The target is a nuclear transport factor 2 family protein, with the sequence MSDFAGVQDVLRKYFDALYTCDVDLLAEVFHPRAIYATADETPPLYRDMPTYFEVVRGRTPPAASADPRRDIIDEIAFAGDNAAAARVRCTLGARDFVDLLTLVREDGRWRIIAKVFQIIEKG

The starting binder is an antibody Fv, numbered sequentially along each chain: VH: EVQLQQSGAELVKPGASVKLSCKASGYTSTYYEMHWVKQRPGRGLEWIGRIFVTSGYAKYNEKFKSKATLTVDKPSSTAYMQLSSLTSEDSAVYYCARLDYSDGSNYFYWGQGTTLTVSS VL: QAVVTQESALTTSPGETVTLTCRSSTGAVTAVHGANWVQEKPDHLFTGLIGGKGNRVPGVPARFSGSLIGNKAALTITGAQTEDEAIYFCALYYNNLRVFGGGTKLTVL

Folding the sequences together gives this model.
Amino acid sequence: MSDFAGVQDVLRKYFDALYTCDVDLLAEVFHPRAIYATADETPPLYRDMPTYFEVVRGRTPPAASADPRRDIIDEIAFAGDNAAAARVRCTLGARDFVDLLTLVREDGRWRIIAKVFQIIEKG
Amino acid sequence: EVQLQQSGAELVKPGASVKLSCKASGYTSTYYEMHWVKQRPGRGLEWIGRIFVTSGYAKYNEKFKSKATLTVDKPSSTAYMQLSSLTSEDSAVYYCARLDYSDGSNYFYWGQGTTLTVSS
Amino acid sequence: QAVVTQESALTTSPGETVTLTCRSSTGAVTAVHGANWVQEKPDHLFTGLIGGKGNRVPGVPARFSGSLIGNKAALTITGAQTEDEAIYFCALYYNNLRVFGGGTKLTVL
């Protein structure tokens, strides 16, 4: 049975963690070994989780001013019981993101193991 | 216009638990935070915590982490705060305050308050 | 934990301009603190006035404005009216938490 509800729960918490810059919540939804990558910066960004979490900790959270949100789950695909991929979109301030997320389930718990994403600047 | 209707006054004994409610009515988006605030005379307002309706993710003032539990029931548009192990220090007026972030709103809408009296 | 400090009381007169302030124990108040202002009138009537971007809540009179002045958040009432007699609270955002100030009782005589 595909665990759409379990993956959706992780993805909703992921969106909340970015909106609030809540590193503790972010650490709940990411696997410690997860990778973070985008080629839309110059130079491209490749971060481990400690580095990514410190970057998020330093951001101005959109939640401070209750910025509008547009969080969209485009699709979730499963490979057996314990692997999933999701395409999601969110808006954080002046930037939109399209994330390709890979997730694993260990001991009944889904976590993001890869975040590879596009950055879209807005006017 | 969104209105918040809070549950009625409570008179309870020390050591008991109570569950306060805050029902949203009118047009309501699915993307909002519900905040809870404590007011005692002469002591201003204390922020208790906040819950995101879509995820159920709650964050608490450290002072209230062992006292308060926030939940939501999406079908009824009702937020709840349970207060446990009540003492006289919990006697106060409790407010819910809604912060909508999905439709461009970025300010609070307040409920009318619920008076809780803890007395033997 | 951060402490948010407001004047305990201020007195003004109809037609005067009065400014209420909101100071953070952690340093200067900036945009990242998302200062919100709320008015409490008798019978526990709370009304939001100013949102986290300094925006006025719809329906709030134009005499109310929010700003950042001298490392503090400020609520200015330009041309105070007798119905503005109330208690005014600010709330600041800190790392996913909110902290209220002690409130300012404004008397309009």
């Amino acid at each position: 049975m595909s665990d759409f509800a379990g993956v959706q729960d992780v993805l909703r918490k992921y969106f909340d963690a970015l909106y609030t810059c809540d590193v503790d919540l972010l650490a709940e939804v990411f696997h410690p070994r997860a990778i973070y990558a985008t080629a839309d910066e110059t130079p491209p960004l490749y971060r481990d989780m400690p580095t990514y979490f410190e970057v998020v900790r330093g951001r101005t959270p959109p939640a401070a001013s209750a910025d509008p949100r547009r969080d969209i789950i485009d699709e979730i695909a499963f490979a057996g019981d314990n692997a999933a991929a999701a395409r999601v979109r969110c808006t954080l301030g002046a930037r939109d993101f399209v994330d390709l997320l890979t997730l694993v389930r260990e001991d009944g718990r889904w976590r993001i193991i890869a975040k590879v994403f596009q950055i879209i600047e807005k006017g | 216009e969104v209105q918040l209707q809070q549950s009625g006054a409570e008179l309870v004994k020390p050591g008991a638990s109570v569950k306060l409610s805050c029902k949203a009515s009118g047009y309501t988006s699915t993307y909002y935070e519900m905040h809870w605030v404590k007011q005692r005379p002469g002591r201003g307002l204390e922020w208790i915590g906040r819950i995101f309706v879509t995820s159920g993710y709650a964050k608490y003032n450290e002072k209230f982490k062992s006292k308060a539990t926030l939940t939501v029931d999406k079908p009824s548009s009702t937020a709840y705060m349970q207060l446990s192990s009540l003492t006289s220090e919990d006697s106060a007026v409790y407010y819910c305050a809604r912060l909508d972030y999905s439709d461009g709103s970025n300010y609070f809408y307040w409920g009318q308050g619920t008076t809780l009296t803890v007395s033997s | 934990q951060a402490v948010v400090t407001q004047e305990s009381a201020l007195t003004t007169s109809p037609g005067e301009t009065v400014t209420l302030t909101c100071r953070s124990s952690t340093g200067a108040v900036t945009a990242v603190h998302g200062a919100n202002w709320v008015q409490e009138k008798p019978d526990h009537l709370f009304t939001g006035l100013i949102g986290g971007k300094g925006n006025r809540v719809p329906g709030v009179p134009a005499r109310f404005s929010g700003s950042l002045i001298g490392n503090k958040a400020a609520l200015t009432i330009t041309g105070a009216q007798t119905e503005d007699e109330a208690i005014y609270f600010c709330a600041l955002y800190y790392n996913n938490l909110r902290v209220f100030g002690g409130g300012t009782k404004l008397t309009v005589l």

The site runs from helical target residues R12 to L25, including acidic D16, D22 and D24, to the T60–P68 segment and the strand R69–D71. All structures and binding effects here are computed, and may be mistaken.

The first step is heavy F52M, in CDR-H2, where phenylalanine rests against target D16, Y19 and T20. The variant is predicted to bind more tightly and becomes the incumbent. Methionine keeps D16 and T20, while heavy T54 and the heavy S55 backbone gain hydrogen bonds to target D16. The flexible side chain may let the loop settle against the helix, outweighing losses such as the heavy Y57 hydrogen bond to target D22.

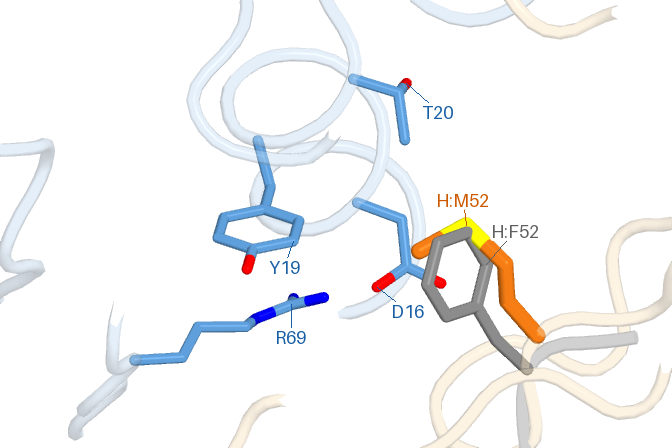
Heavy F52M near target D16, Y19 and T20, with the old side chain gray, the new one orange and the target blue. Here and below, any dashes link polar atoms that lie close in one sampled model; the text counts only contacts that most of the models share.

Next comes heavy Y57H + light Y93S. The heavy tyrosine touches target L25, and the light one, in CDR-L3, touches P61 and A64. The computed effect is neutral, and the incumbent stays. Histidine retains L25, serine finds no steady partner, and heavy N106 gains a hydrogen bond to the target A63 backbone. Losses and gains may cancel.

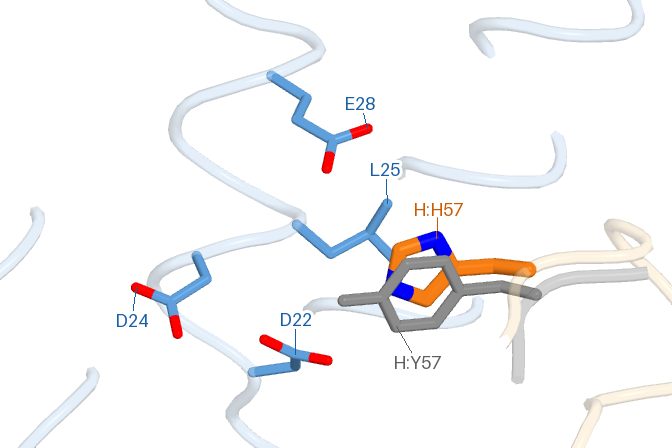
Heavy Y57H beside target D22, D24 and L25.

Heavy Y31F + heavy Y57I alters the L25 contact again, along with a CDR-H1 tyrosine that lies against target R69 and D71 and hydrogen-bonds to the D71 backbone. The predicted advantage goes to the incumbent. Phenylalanine, lacking the hydroxyl, loses that bond and R69. Isoleucine reaches target K13 as well as L25, but heavy K59 loses its salt bridge to target D24. Either polar loss could matter.

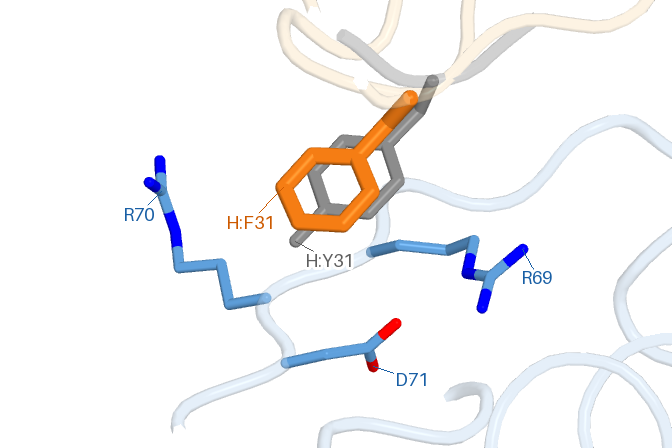
Heavy Y31F beside target R69, R70 and D71.

Heavy Y101H replaces a CDR-H3 tyrosine nestled against target Y19, A66 and R69. In the model, this leaves the antibody worse at binding. Histidine keeps Y19 and R69 but loses A66, so its smaller, more polar ring probably fills the space less well.

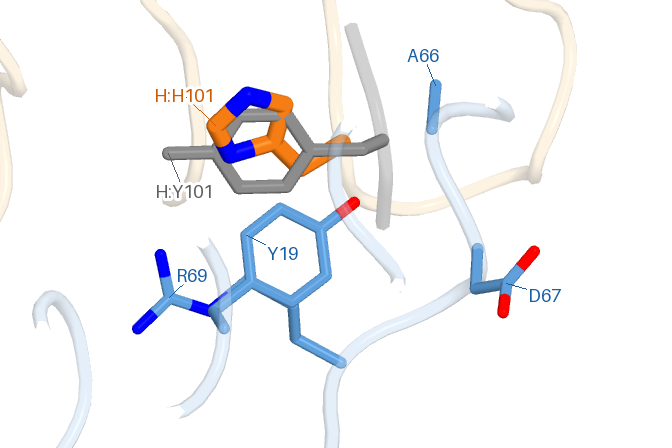
Heavy Y101H among target Y19, A66 and R69.

Heavy Y31W + heavy Y101N changes both tyrosines that touch target R69. The resulting sequence is predicted to bind far more loosely. Tryptophan covers R69 and D71 without the backbone hydrogen bond, while asparagine hydrogen-bonds to target Y19 and keeps A66 but leaves R69. Heavy T54 and the heavy S55 backbone also lose their bonds to target D16. The damage seems to spread, though neither replacement can be blamed alone.

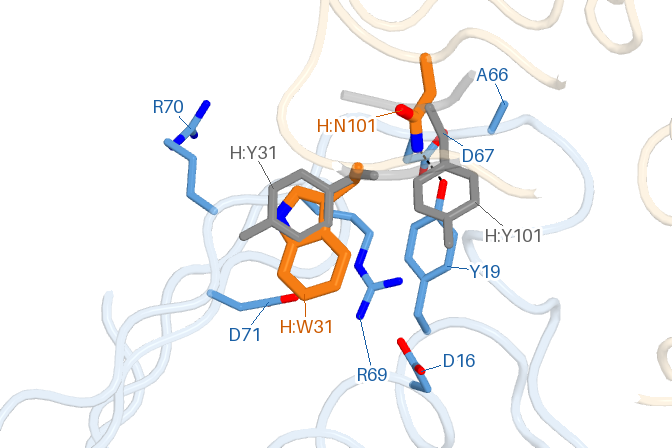
Heavy Y31W + heavy Y101N with target Y19, A66, R69 and D71.

Heavy Y101L puts an aliphatic side chain where the ring meets target Y19, A66 and R69. The computed verdict is destabilizing for binding. Leucine touches the same residues, so the contacts do not explain this. A broad, flat ring may simply fit better.

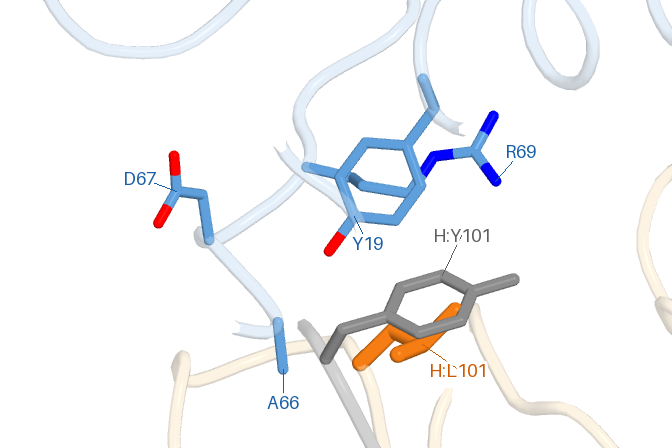
Heavy Y101L among target Y19, A66 and R69.

The following step is heavy S102I + heavy G104V + light N96D. The CDR-H3 serine grazes target P68, the glycine grazes A66 and P68, and the CDR-L3 asparagine hydrogen-bonds to the target T20 backbone. The prediction favors the incumbent by a wide margin. No reliable bound arrangement emerges, so explanations are tentative: aspartate could repel target D22, or the β-branched residues could strain CDR-H3.

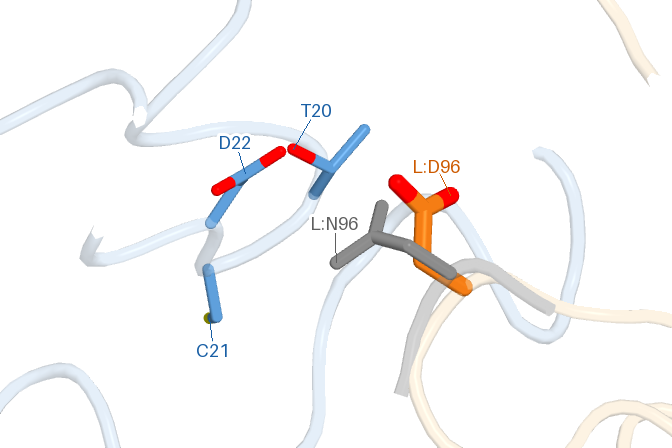
Light N96D near target T20, C21 and D22.

Heavy S55N + heavy N106H + light Y93L spans several loops. Heavy S55 touches target R12 and K13 and hydrogen-bonds to D16, heavy N106 touches target A66 and bonds to the S65 backbone, and light Y93 touches target P61 and A64. Modelled binding is much worse, and the antibody cannot be placed with confidence. Asparagine may crowd the serine's niche, but the individual effects are unresolved.

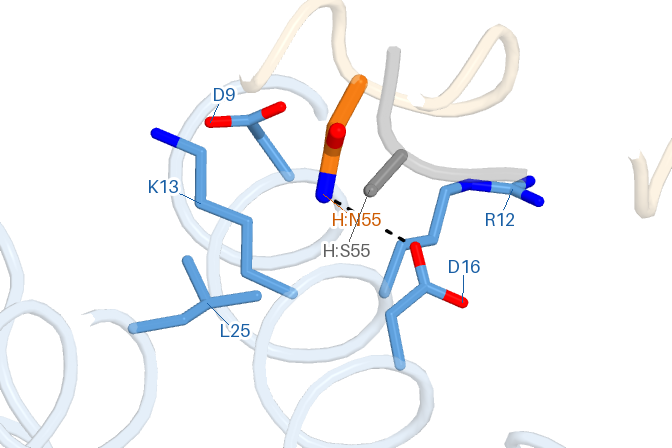
Heavy S55N near target R12, K13 and D16.

Heavy M52Y + light K53S replaces the methionine on target D16 and T20, and a CDR-L2 lysine on target S65. This variant is expected to bind much more weakly, and its position is again uncertain. A rigid ring may undo the fit that methionine allows, although losing the lysine could also contribute.

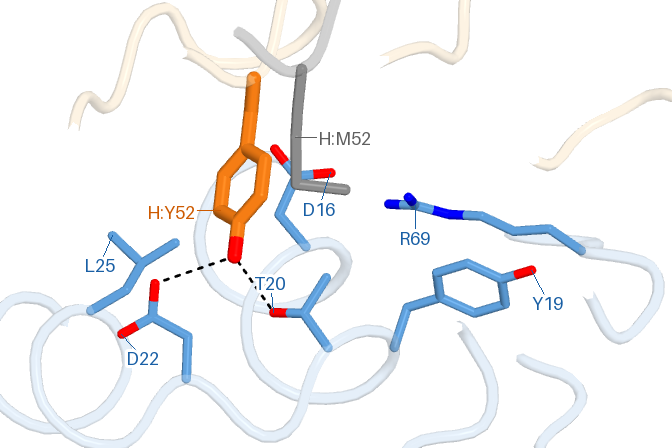
Heavy M52Y near target D16, Y19 and T20.

Heavy M34F + heavy S102N changes a CDR-H1 methionine with no steady target contact and the serine that skims target P68. The pair is computed to stabilize binding and becomes the incumbent. Neither new residue holds a target contact, and heavy T54 loses its hydrogen bond to target D16. The contacts leave the gain unexplained; an effect on loop shape is possible.

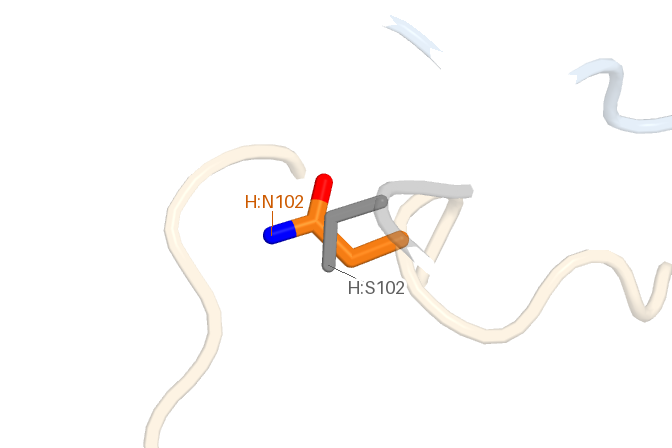
Heavy S102N, with no target residue close enough to be drawn.

Heavy K59N removes a CDR-H2 lysine that forms salt bridges with target D22 and D24. In predicted binding, the incumbent comes out ahead. The short, neutral asparagine hydrogen-bonds to D22 but misses D24, suggesting that this acidic patch rewards reach and positive charge.

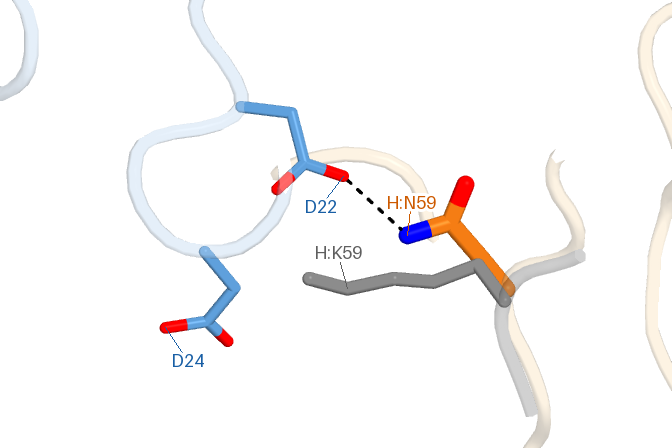
Heavy K59N beside target D22 and D24.

Heavy N102E + heavy G104Y + heavy N106S reworks CDR-H3. Here N102 has no steady partner, G104 brushes target S65 and A66, and N106 touches target A66 and hydrogen-bonds to the A64 backbone. The model indicates better binding, and the set is carried forward. Tyrosine lies against target D67 and P68 and makes a backbone-to-backbone hydrogen bond with A66, while glutamate has no steady contact and serine only skims A66. Ring packing on proline is a plausible source of the gain, but no variant isolates it.

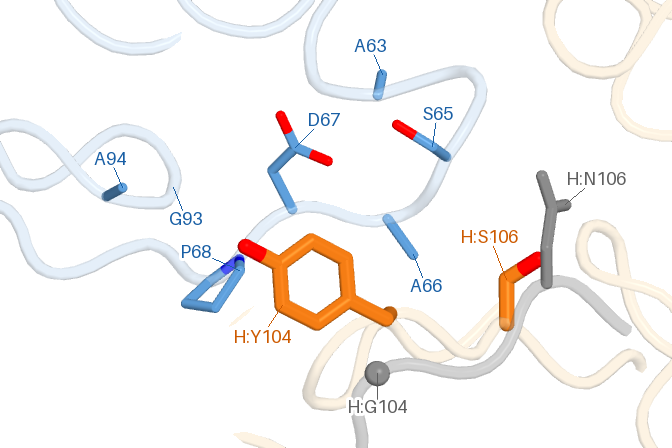
Heavy G104Y + heavy N106S along target A66, D67 and P68.

Heavy K59R + heavy D103Y replaces the lysine paired with target D22 and D24, and a CDR-H3 aspartate resting on target P68. The sequence is predicted to bind more loosely than the incumbent. Arginine preserves the salt bridges and tyrosine still touches P68, so the contacts offer no clear cause.

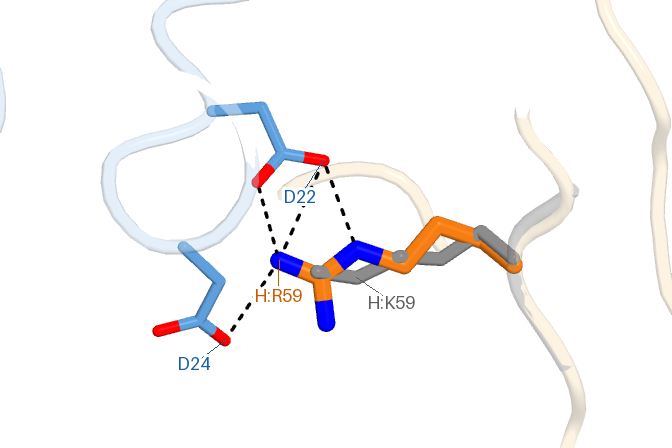
Heavy K59R beside target D22 and D24.

Heavy Y101I acts on the tyrosine that now contacts target Y19, A63 and A66. The computed effect is strongly destabilizing, and the incumbent stays. Isoleucine retains only Y19, and heavy Y104 loses its backbone bond to target A66. As with the other replacements here, a smaller side chain appears unable to stand in for tyrosine, which may also support the surrounding loop.

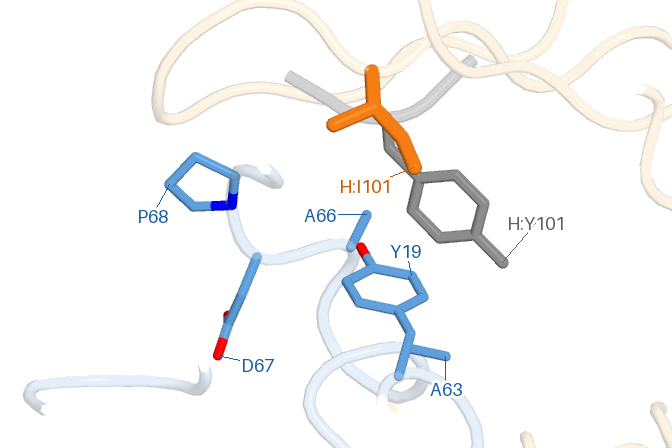
Heavy Y101I near target Y19, A63 and A66.

The best design carries heavy M34F + F52M + S102E + G104Y + N106S, with the light chain unchanged. Its interface is modelled with confidence, and it is predicted to bind far better than the start: VH: EVQLQQSGAELVKPGASVKLSCKASGYTSTYYEFHWVKQRPGRGLEWIGRIMVTSGYAKYNEKFKSKATLTVDKPSSTAYMQLSSLTSEDSAVYYCARLDYEDYSSYFYWGQGTTLTVSS VL: QAVVTQESALTTSPGETVTLTCRSSTGAVTAVHGANWVQEKPDHLFTGLIGGKGNRVPGVPARFSGSLIGNKAALTITGAQTEDEAIYFCALYYNNLRVFGGGTKLTVL

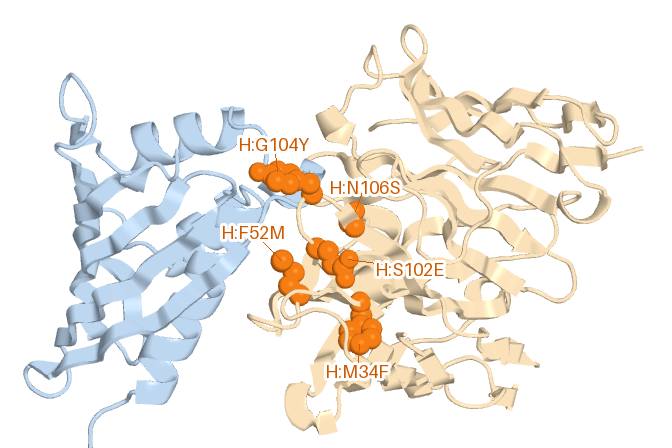
The final complex, target pale blue and binder pale orange, with side chains that differ from the start as orange spheres.

The predictions favor tyrosine at heavy 101 against target Y19, A63 and A66, flexible methionine at heavy 52 against target D16 and T20, and lysine at heavy 59 facing target D22 and D24. On evidence from combined replacements, they also favor a ring at heavy 104 over target P68, a hydroxyl-bearing ring at heavy 31 for the target D71 backbone, small polar serine at heavy 55 for target D16, and neutral asparagine at light 96 near target T20 and D22. Heavy 57 and light 93 appear more tolerant, at least of histidine and serine together. The predictions most clearly disfavor shrinking heavy 101, returning a ring to heavy 52, and trading the lysine at heavy 59 for a short neutral residue.